# Interface edits in a minibinder against a Flavobacterium GNAT-domain protein

A tyrosine in a loop of the target, touched by side chains from two binder helices, was the most distinctive residue of this site. The target was an acetyltransferase (GNAT) domain-containing protein from Flavobacterium, and the starting design was a 67-residue minibinder.

Target sequence: MNNLSPFPANLHCAPVSATEVIPIRHAVLRQGKPVASCYFQGDDAATTQHWGAFENGLLIGVASVYAVARPDAPDAREYQLRGMAILPEHQGKSIGKELVAALENAVKAKGMERIWCNARTGAVPFYQRLGYGCEGNEFEIPEVGPHWRMVKTL

Starting binder: QPLSYEEEAFRFLNSPKAIEYLKILSKLVDAGWSDERIARFFIEKLGITKEQLEALRKTLKKNNQDQ

Structure prediction before any mutation:
Amino acid sequence: MNNLSPFPANLHCAPVSATEVIPIRHAVLRQGKPVASCYFQGDDAATTQHWGAFENGLLIGVASVYAVARPDAPDAREYQLRGMAILPEHQGKSIGKELVAALENAVKAKGMERIWCNARTGAVPFYQRLGYGCEGNEFEIPEVGPHWRMVKTL
Amino acid sequence: QPLSYEEEAFRFLNSPKAIEYLKILSKLVDAGWSDERIARFFIEKLGITKEQLEALRKTLKKNNQDQ
């Protein structure tokens, strides 16, 4: 009997280019929208990091971190996490957890004290399991929906 | 029938060059260029219409508002 391997696929997280995140953002975050909707301000800044999750060598998820403090704490030593996107057929496999862990380690290594994000309300449990806490109140982003600011001390 | 403004904007924003234009726009904004100076550059040097530039500006603004 020759079954497919029962073991988890080889998961590897590594830095990726600003160009490489675009197709994954398009497929997951901007489906049906023009490709230009996938470019975020700051994507080409020297301080920005883009991270990818690779399963058996194939890029299946991305996330980005920006040297951008929360608006009400502009001098804080922190990074903003944006563009978290895992291909649908690979969701639910702890890939997001591994990807966020990798980028948190890199941001911590730069001497930063915190990571924050504006998470859709439905994603709050995912970030809570990773040690993020809700800050302030739920707010609406027009045409996108309800969100929470989420913060983690590194 | 000619394309609607919305259809033309979608085709432009979905073209391979649209991200290149957004990178240029972002860089010029960060460099402190006025809206008028940016518009003159895009229109005169890059051949972008006023409508296309407005589509790029709206897109970048929206892109920065969500996760």

All structures and changes in binding were computed, and none was measured. Each mutant was made from, and compared with, the baseline, meaning the best design so far. Edited residues belong to the binder, and their contact partners to the target.

## Ile19Tyr/Lys62Arg

Ile19 lay against target Ile22, Val35 and Tyr39, and Lys62 formed a salt bridge with Glu143. The mutant was predicted to bind far more weakly. It could not be placed reliably; tyrosine may have been too bulky, although the edits were not separated.

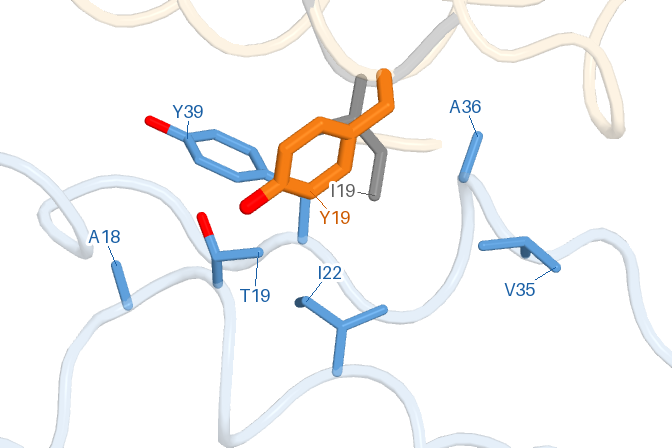
Ile19Tyr near target Ile22, Val35 and Tyr39, with the old side chain gray, the new one orange and target residues blue. The close-ups each come from a single predicted structure, whose polar contacts are dashed; the text counts only contacts that most of the models share.

## Gln65Arg

Gln65, in helix 4, only grazed target Arg82 and Ile141. Predicted binding was essentially unchanged, and the edit was not kept. Arginine made a salt bridge with Glu143, perhaps of little value because binder Lys62 already paired with that carboxylate.

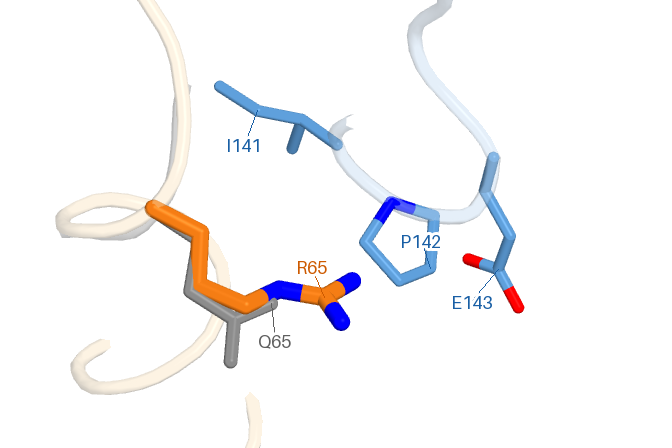
Gln65Arg beside target Ile141, Pro142 and Glu143.

## Ser15Asp/Thr59Ser

Loop residue Ser15 brushed target Val35, while Thr59 rested on Ala36. This mutant was expected to be a stronger binder and became the baseline. Both new residues made only marginal contact, and binder Asn64 lost a hydrogen bond to Gln41, so the contacts did not explain the gain.

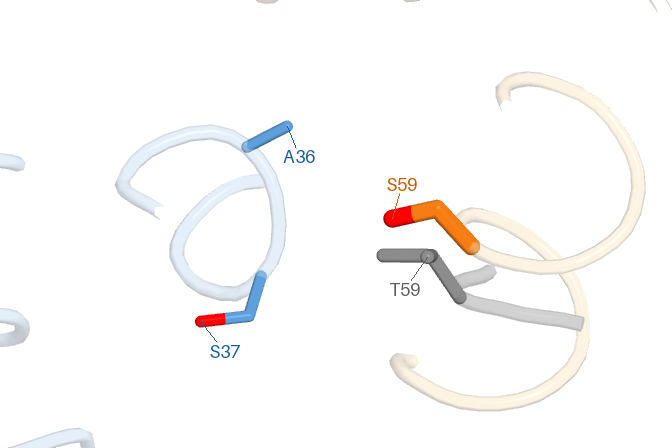
Thr59Ser beside target Ala36 and Ser37.

## Lys23Glu/Lys62Thr

Lys23 lay against target Tyr39 and Asp44, and Lys62 paired with Glu143. By the model, the mutant was much less likely to bind. No dependable complex emerged, plausibly because two positive charges near target carboxylates were removed and a negative one was introduced.

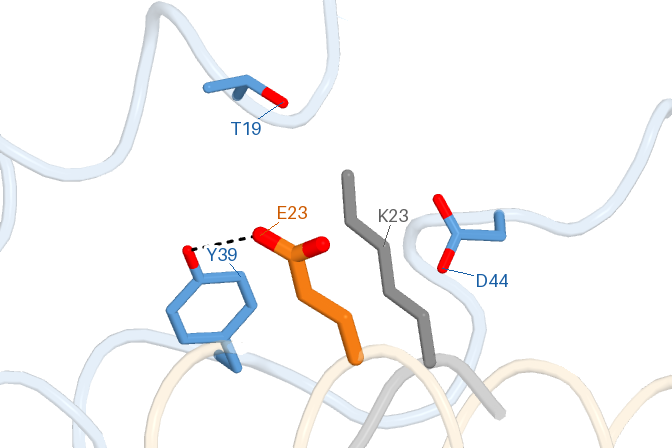
Lys23Glu with target Thr19, Tyr39 and Asp44.

## Leu60Phe/Asn63Leu/Asp66Ser

Leu60 touched target Tyr39 and Gln41, Asn63 hydrogen-bonded to the backbone of Ala36 and Tyr39, and the Asp66 backbone bonded to Arg82. Predicted binding was reduced. Phe60 kept the same partners and Ser66 added Ile141 and His147, but Leu63 had no lasting contact. Losing the asparagine's hydrogen bonds, along with others from the binder to Gln41, probably outweighed the additions.

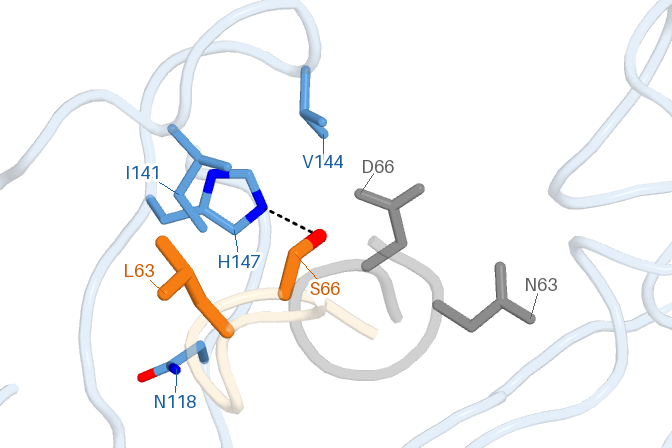
Asn63Leu/Asp66Ser near target Asn118, Ile141, Val144 and His147, with the old binder superposed on the new pose.

## Pro16Lys/Leu22Tyr

Pro16 scarcely reached target Val35, whereas Leu22 sat against Ala36 and Tyr39. The pair was expected to reduce affinity sharply. The binder's placement became uncertain, possibly because an aromatic ring did not fit the leucine's space.

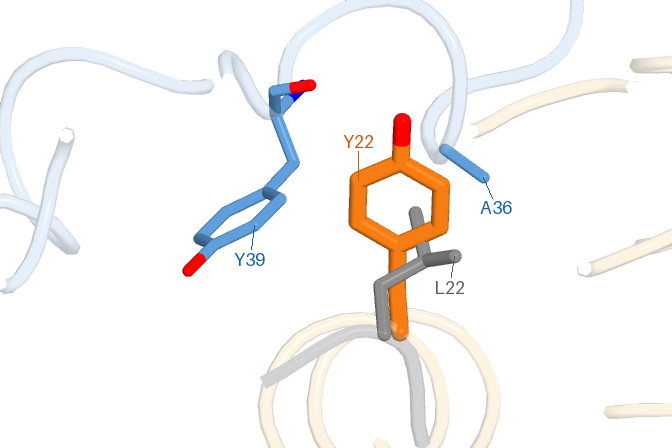
Leu22Tyr with target Ala36 and Tyr39.

## Asn14Ile/Leu22Trp/Asn63Ile

Asn14 hydrogen-bonded to the target backbone at Val35, as Asn63 did at Ala36 and Tyr39, the residues that Leu22 also touched. A much weaker binder was predicted, with no well-defined binding mode. Isoleucine side chains cannot form hydrogen bonds and tryptophan is bulky, so any of the edits could have contributed.

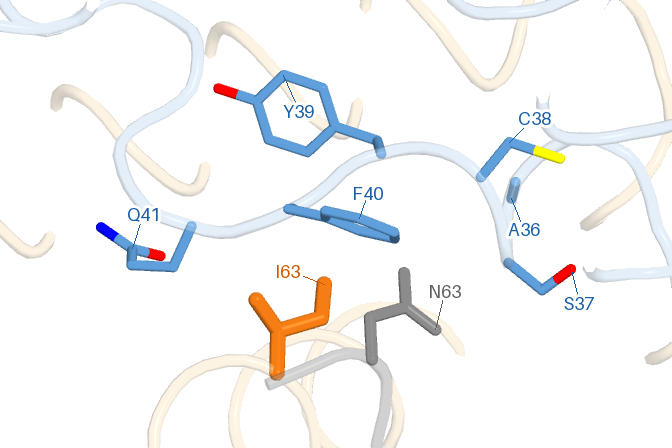
Asn63Ile along the target stretch from Ala36 to Gln41.

## Asn64Gln

Asn64 contacted target Gln41 and hydrogen-bonded to its backbone. Predicted binding stayed about the same, and the baseline was retained. Glutamine reproduced both interactions, suggesting room for a longer amide.

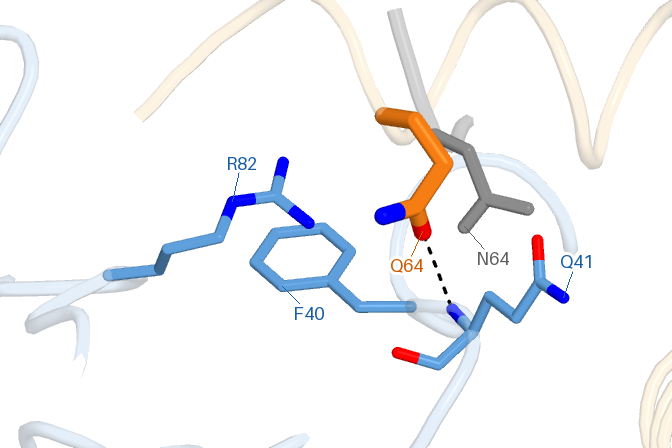
Asn64Gln with target Phe40, Gln41 and Arg82.

## Phe10Tyr/Asn63Leu

Phe10 covered target Lys33 and Pro34, and Asn63 bonded to the backbone of Ala36 and Tyr39. The model made this mutant far less likely to bind and gave it no reliable orientation. Removal of the amide was again a plausible cause, though the added hydroxyl at position 10 may also have mattered.

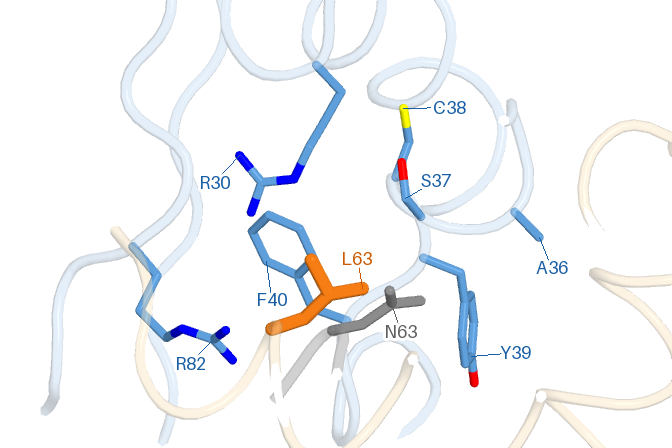
Asn63Leu with target Arg30, Ala36 to Phe40, and Arg82.

## Ile19Phe

Ile19 occupied the hydrophobic patch formed by target Ile22, Val35 and Tyr39. This edit alone greatly reduced predicted binding. Phenylalanine touched the same residues, so the contacts offered no explanation. Together with the earlier tyrosine mutant, the result suggested that the patch suited a branched aliphatic shape better than a ring.

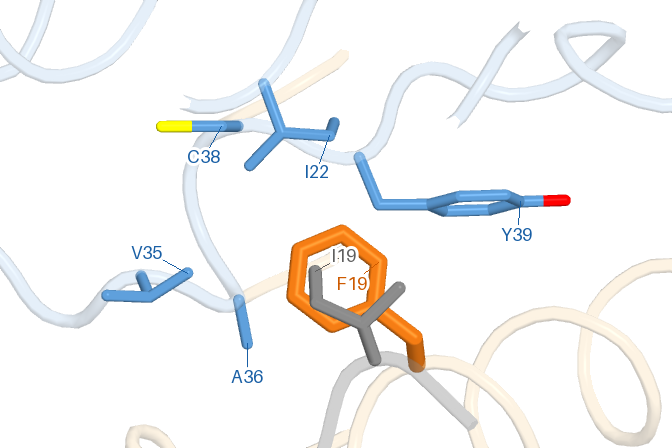
Ile19Phe among target Ile22, Val35 and Tyr39.

## Phe10Asp/Asn63Val/Asp66Trp

Phe10 rested on target Lys33 and Pro34, Asn63 bonded to Ala36 and Tyr39, and the Asp66 backbone engaged Arg82. Far weaker binding was predicted. Trp66 spread over Arg30, Lys33, Ile141 and Val144, and Val63 touched Ser37 and Phe40, but Asp10 hardly reached Pro34. The new packing apparently could not replace the lost ring and amide.

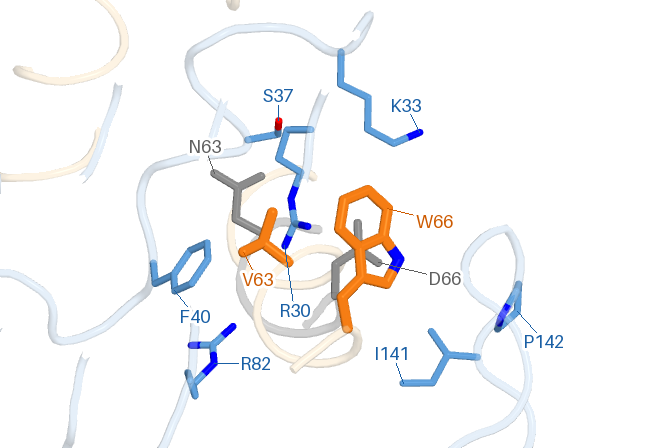
Asn63Val/Asp66Trp with target Arg30, Lys33, Ser37, Phe40 and Ile141.

## Leu13Val/Asp66Glu

Leu13 lay on target Pro34 and Ala36, with a backbone-to-backbone hydrogen bond to the latter, while Asp66 bonded to Arg82. The mutant was expected to be a far weaker binder. Although Glu66 gained salt bridges with Arg30 and Lys33, Val13 made little contact, and binder Phe10 and Asn14 lost their packing and hydrogen bond, respectively. The shorter valine probably loosened helix 1 from the target.

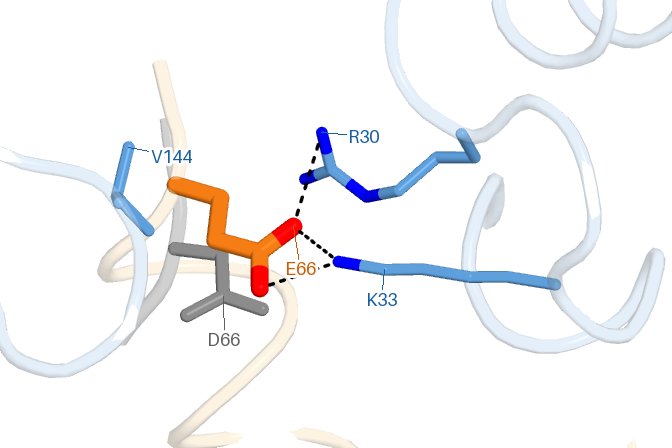
Asp66Glu beside target Arg30, Lys33 and Val144.

## Leu13Asn/Ser26Ile/Gln67Leu

Leu13 contacted target Pro34 and Ala36, Ser26 hydrogen-bonded to Gln41, and Gln67 skimmed Arg82 and Asn118. Predicted binding fell steeply. The modelled complex was unreliable, but a polar residue at position 13 would likely have matched its nonpolar partners poorly.

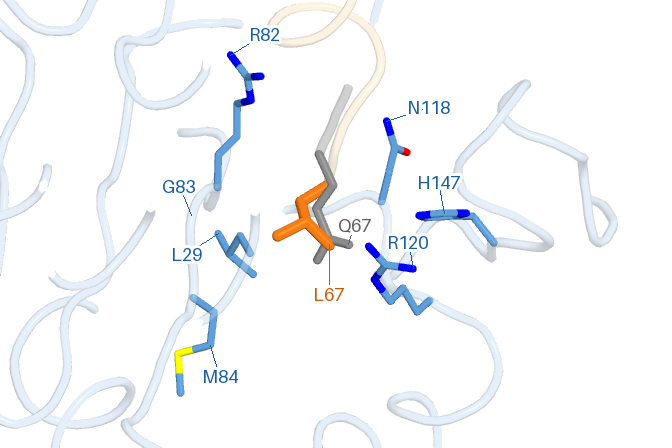
Gln67Leu near target Leu29, Arg82, Asn118 and His147.

## Leu13Ala/Asp66Ser

Leu13 covered target Pro34 and Ala36, and Asp66 met Arg82 through its backbone. These edits were expected to reduce affinity greatly, and no clear docking resulted. Since Ser66 had kept the Arg82 bond in an earlier mutant, truncation of the leucine seemed the likelier cause.

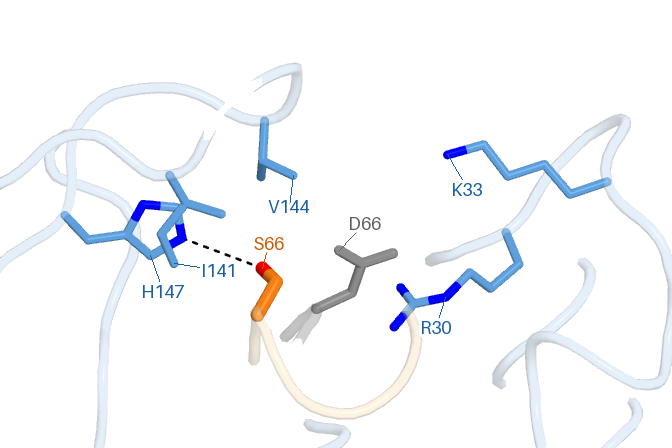
Asp66Ser with target Arg30, Lys33, Ile141, Val144 and His147.

## Leu13Gln/Lys62His/Gln65Ser

Leu13 sat on target Pro34 and Ala36, Lys62 paired with Glu143, and Gln65 grazed Ile141. Binding became much less likely, by the model, and its geometry was unresolved. Glutamine may have spoiled the nonpolar contact, and histidine, being mostly neutral, may have weakened the charge pairing.

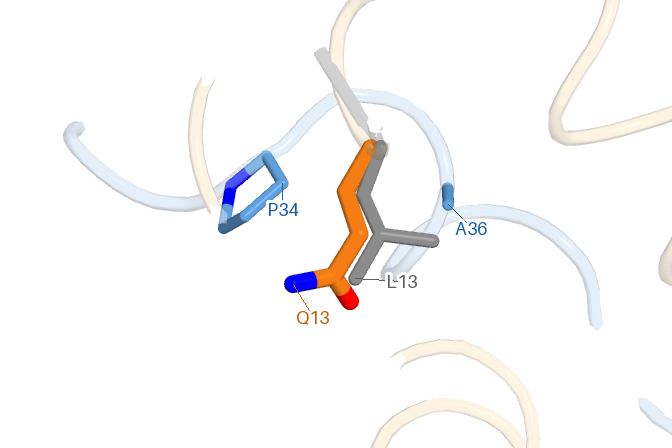
Leu13Gln beside target Pro34 and Ala36.

## Ser26Val

Ser26, in helix 2, hydrogen-bonded to target Gln41. The mutant was predicted to bind more tightly and became the baseline. Valine packed against Gln41, and binder Asn64 regained its hydrogen bond to that residue, although binder Leu60 lost contact with Tyr39. A small nonpolar neighbor may have supported the glutamine while freeing its amide for Asn64.

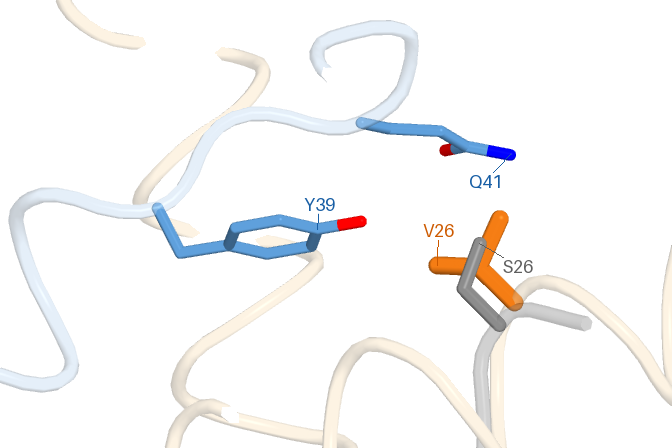
Ser26Val with target Tyr39 and Gln41.

## Ile19Val/Asn64Ser/Gln67His

Ile19 touched target Ile22, Val35 and Tyr39, Asn64 bonded to Gln41, and the Gln67 backbone now bonded to Arg30. Predicted binding was greatly reduced. Val19 no longer reached Ile22, Ser64 lost the Gln41 hydrogen bonds, and His67 lay against Val144. Shortening the side chains at positions 19 and 64 probably cost more than histidine supplied.

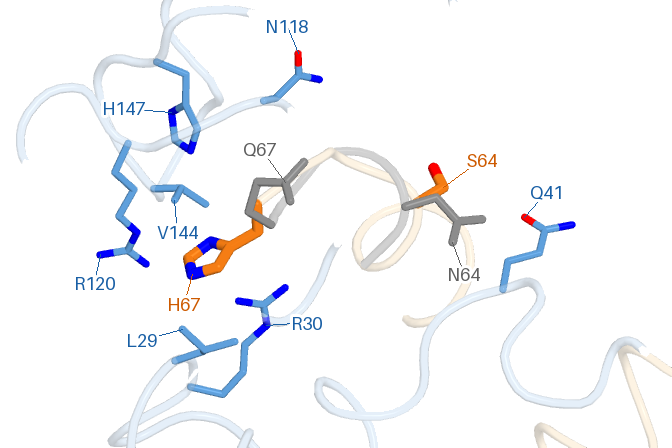
Asn64Ser/Gln67His near target Arg30, Gln41, Arg120 and Val144.

## Ala18Ser/Lys23Arg/Ser59Thr

Binder Ala18 and Ser59 both brushed target Ala36, and Lys23 lay against Tyr39 and Asp44. The combination was expected to enhance affinity and was carried forward. Arg23 kept the lysine's packing while adding a salt bridge to Asp44 and a hydrogen bond to target Thr19. The restored Thr59 rested on Ala36, Ser18 stayed peripheral, and binder Leu60 recovered Tyr39. Arginine's longer reach and branched charged tip offered a plausible explanation, but no mutant isolated that edit.

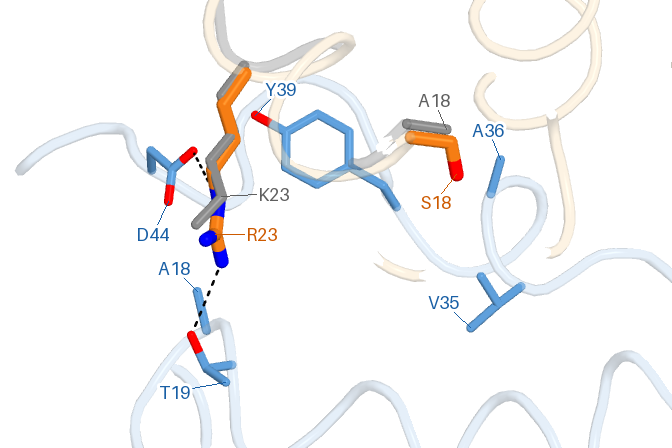
Ala18Ser/Lys23Arg with target Thr19, Val35, Ala36, Tyr39 and Asp44.

## Leu13Glu/Asn63Gly/Asn64Asp

Leu13 contacted target Pro34 and Ala36, Asn63 bonded to the backbone of Ala36, Ser37 and Tyr39, and Asn64 held Gln41. The mutant was predicted to bind far more weakly and had no trustworthy placement. A charge on the nonpolar patch and the loss of both amides probably undermined helices 1 and 4 together.

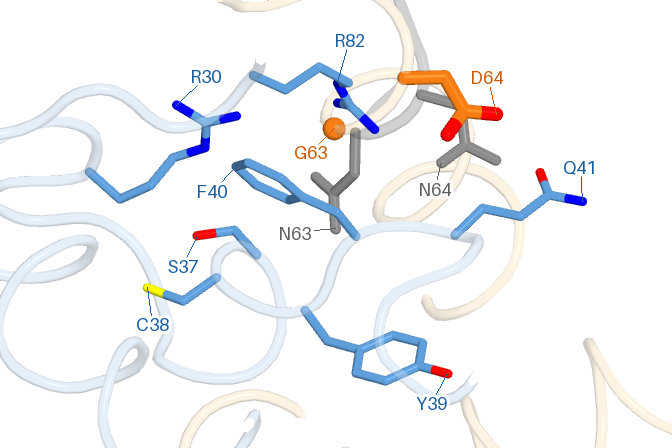
Asn63Gly/Asn64Asp with target Arg30, Ser37 to Gln41, and Arg82.

## The final design and the target's preferences

The best design was Ser15Asp/Ala18Ser/Lys23Arg/Ser26Val, with position 59 returned to threonine. It was predicted to bind far more tightly than the starting design, and its interface was modelled with confidence.

Final binder: QPLSYEEEAFRFLNDPKSIEYLRILVKLVDAGWSDERIARFFIEKLGITKEQLEALRKTLKKNNQDQ

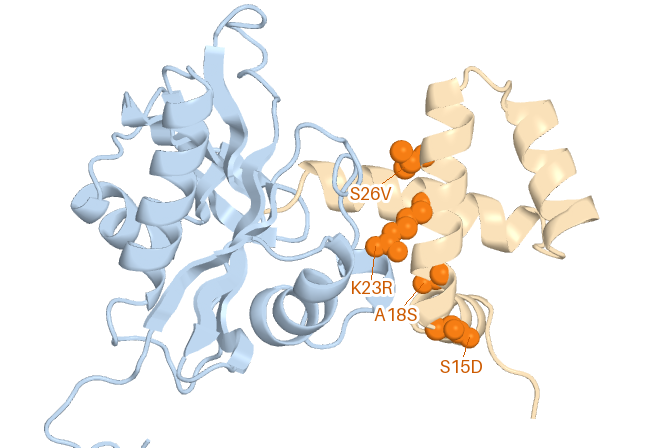
The final complex, with the target pale blue, the binder pale orange and side chains that differ from the start as orange spheres.

The predictions favored closely fitted hydrophobic side chains along the target stretch from Lys33 to Tyr39, supplied by binder Phe10, Leu13, Ile19, Leu22 and Leu60. They also favored amides that hydrogen-bonded to the target backbone: Asn14, Asn63, and asparagine or glutamine at position 64. Around this core, the preferred binder residues were valine at 26 near target Gln41, arginine at 23 facing Asp44, and lysine at 62 facing Glu143.

The model disfavored a ring at position 19. Evidence from combined edits also argued against rings at 22, smaller or polar residues at 13, loss of the amide at 63, and removal of the positive charges at 23 and 62. Extra contacts from binder positions 65 to 67 brought no predicted gain in the mutants examined, and they did not compensate for losses in the core.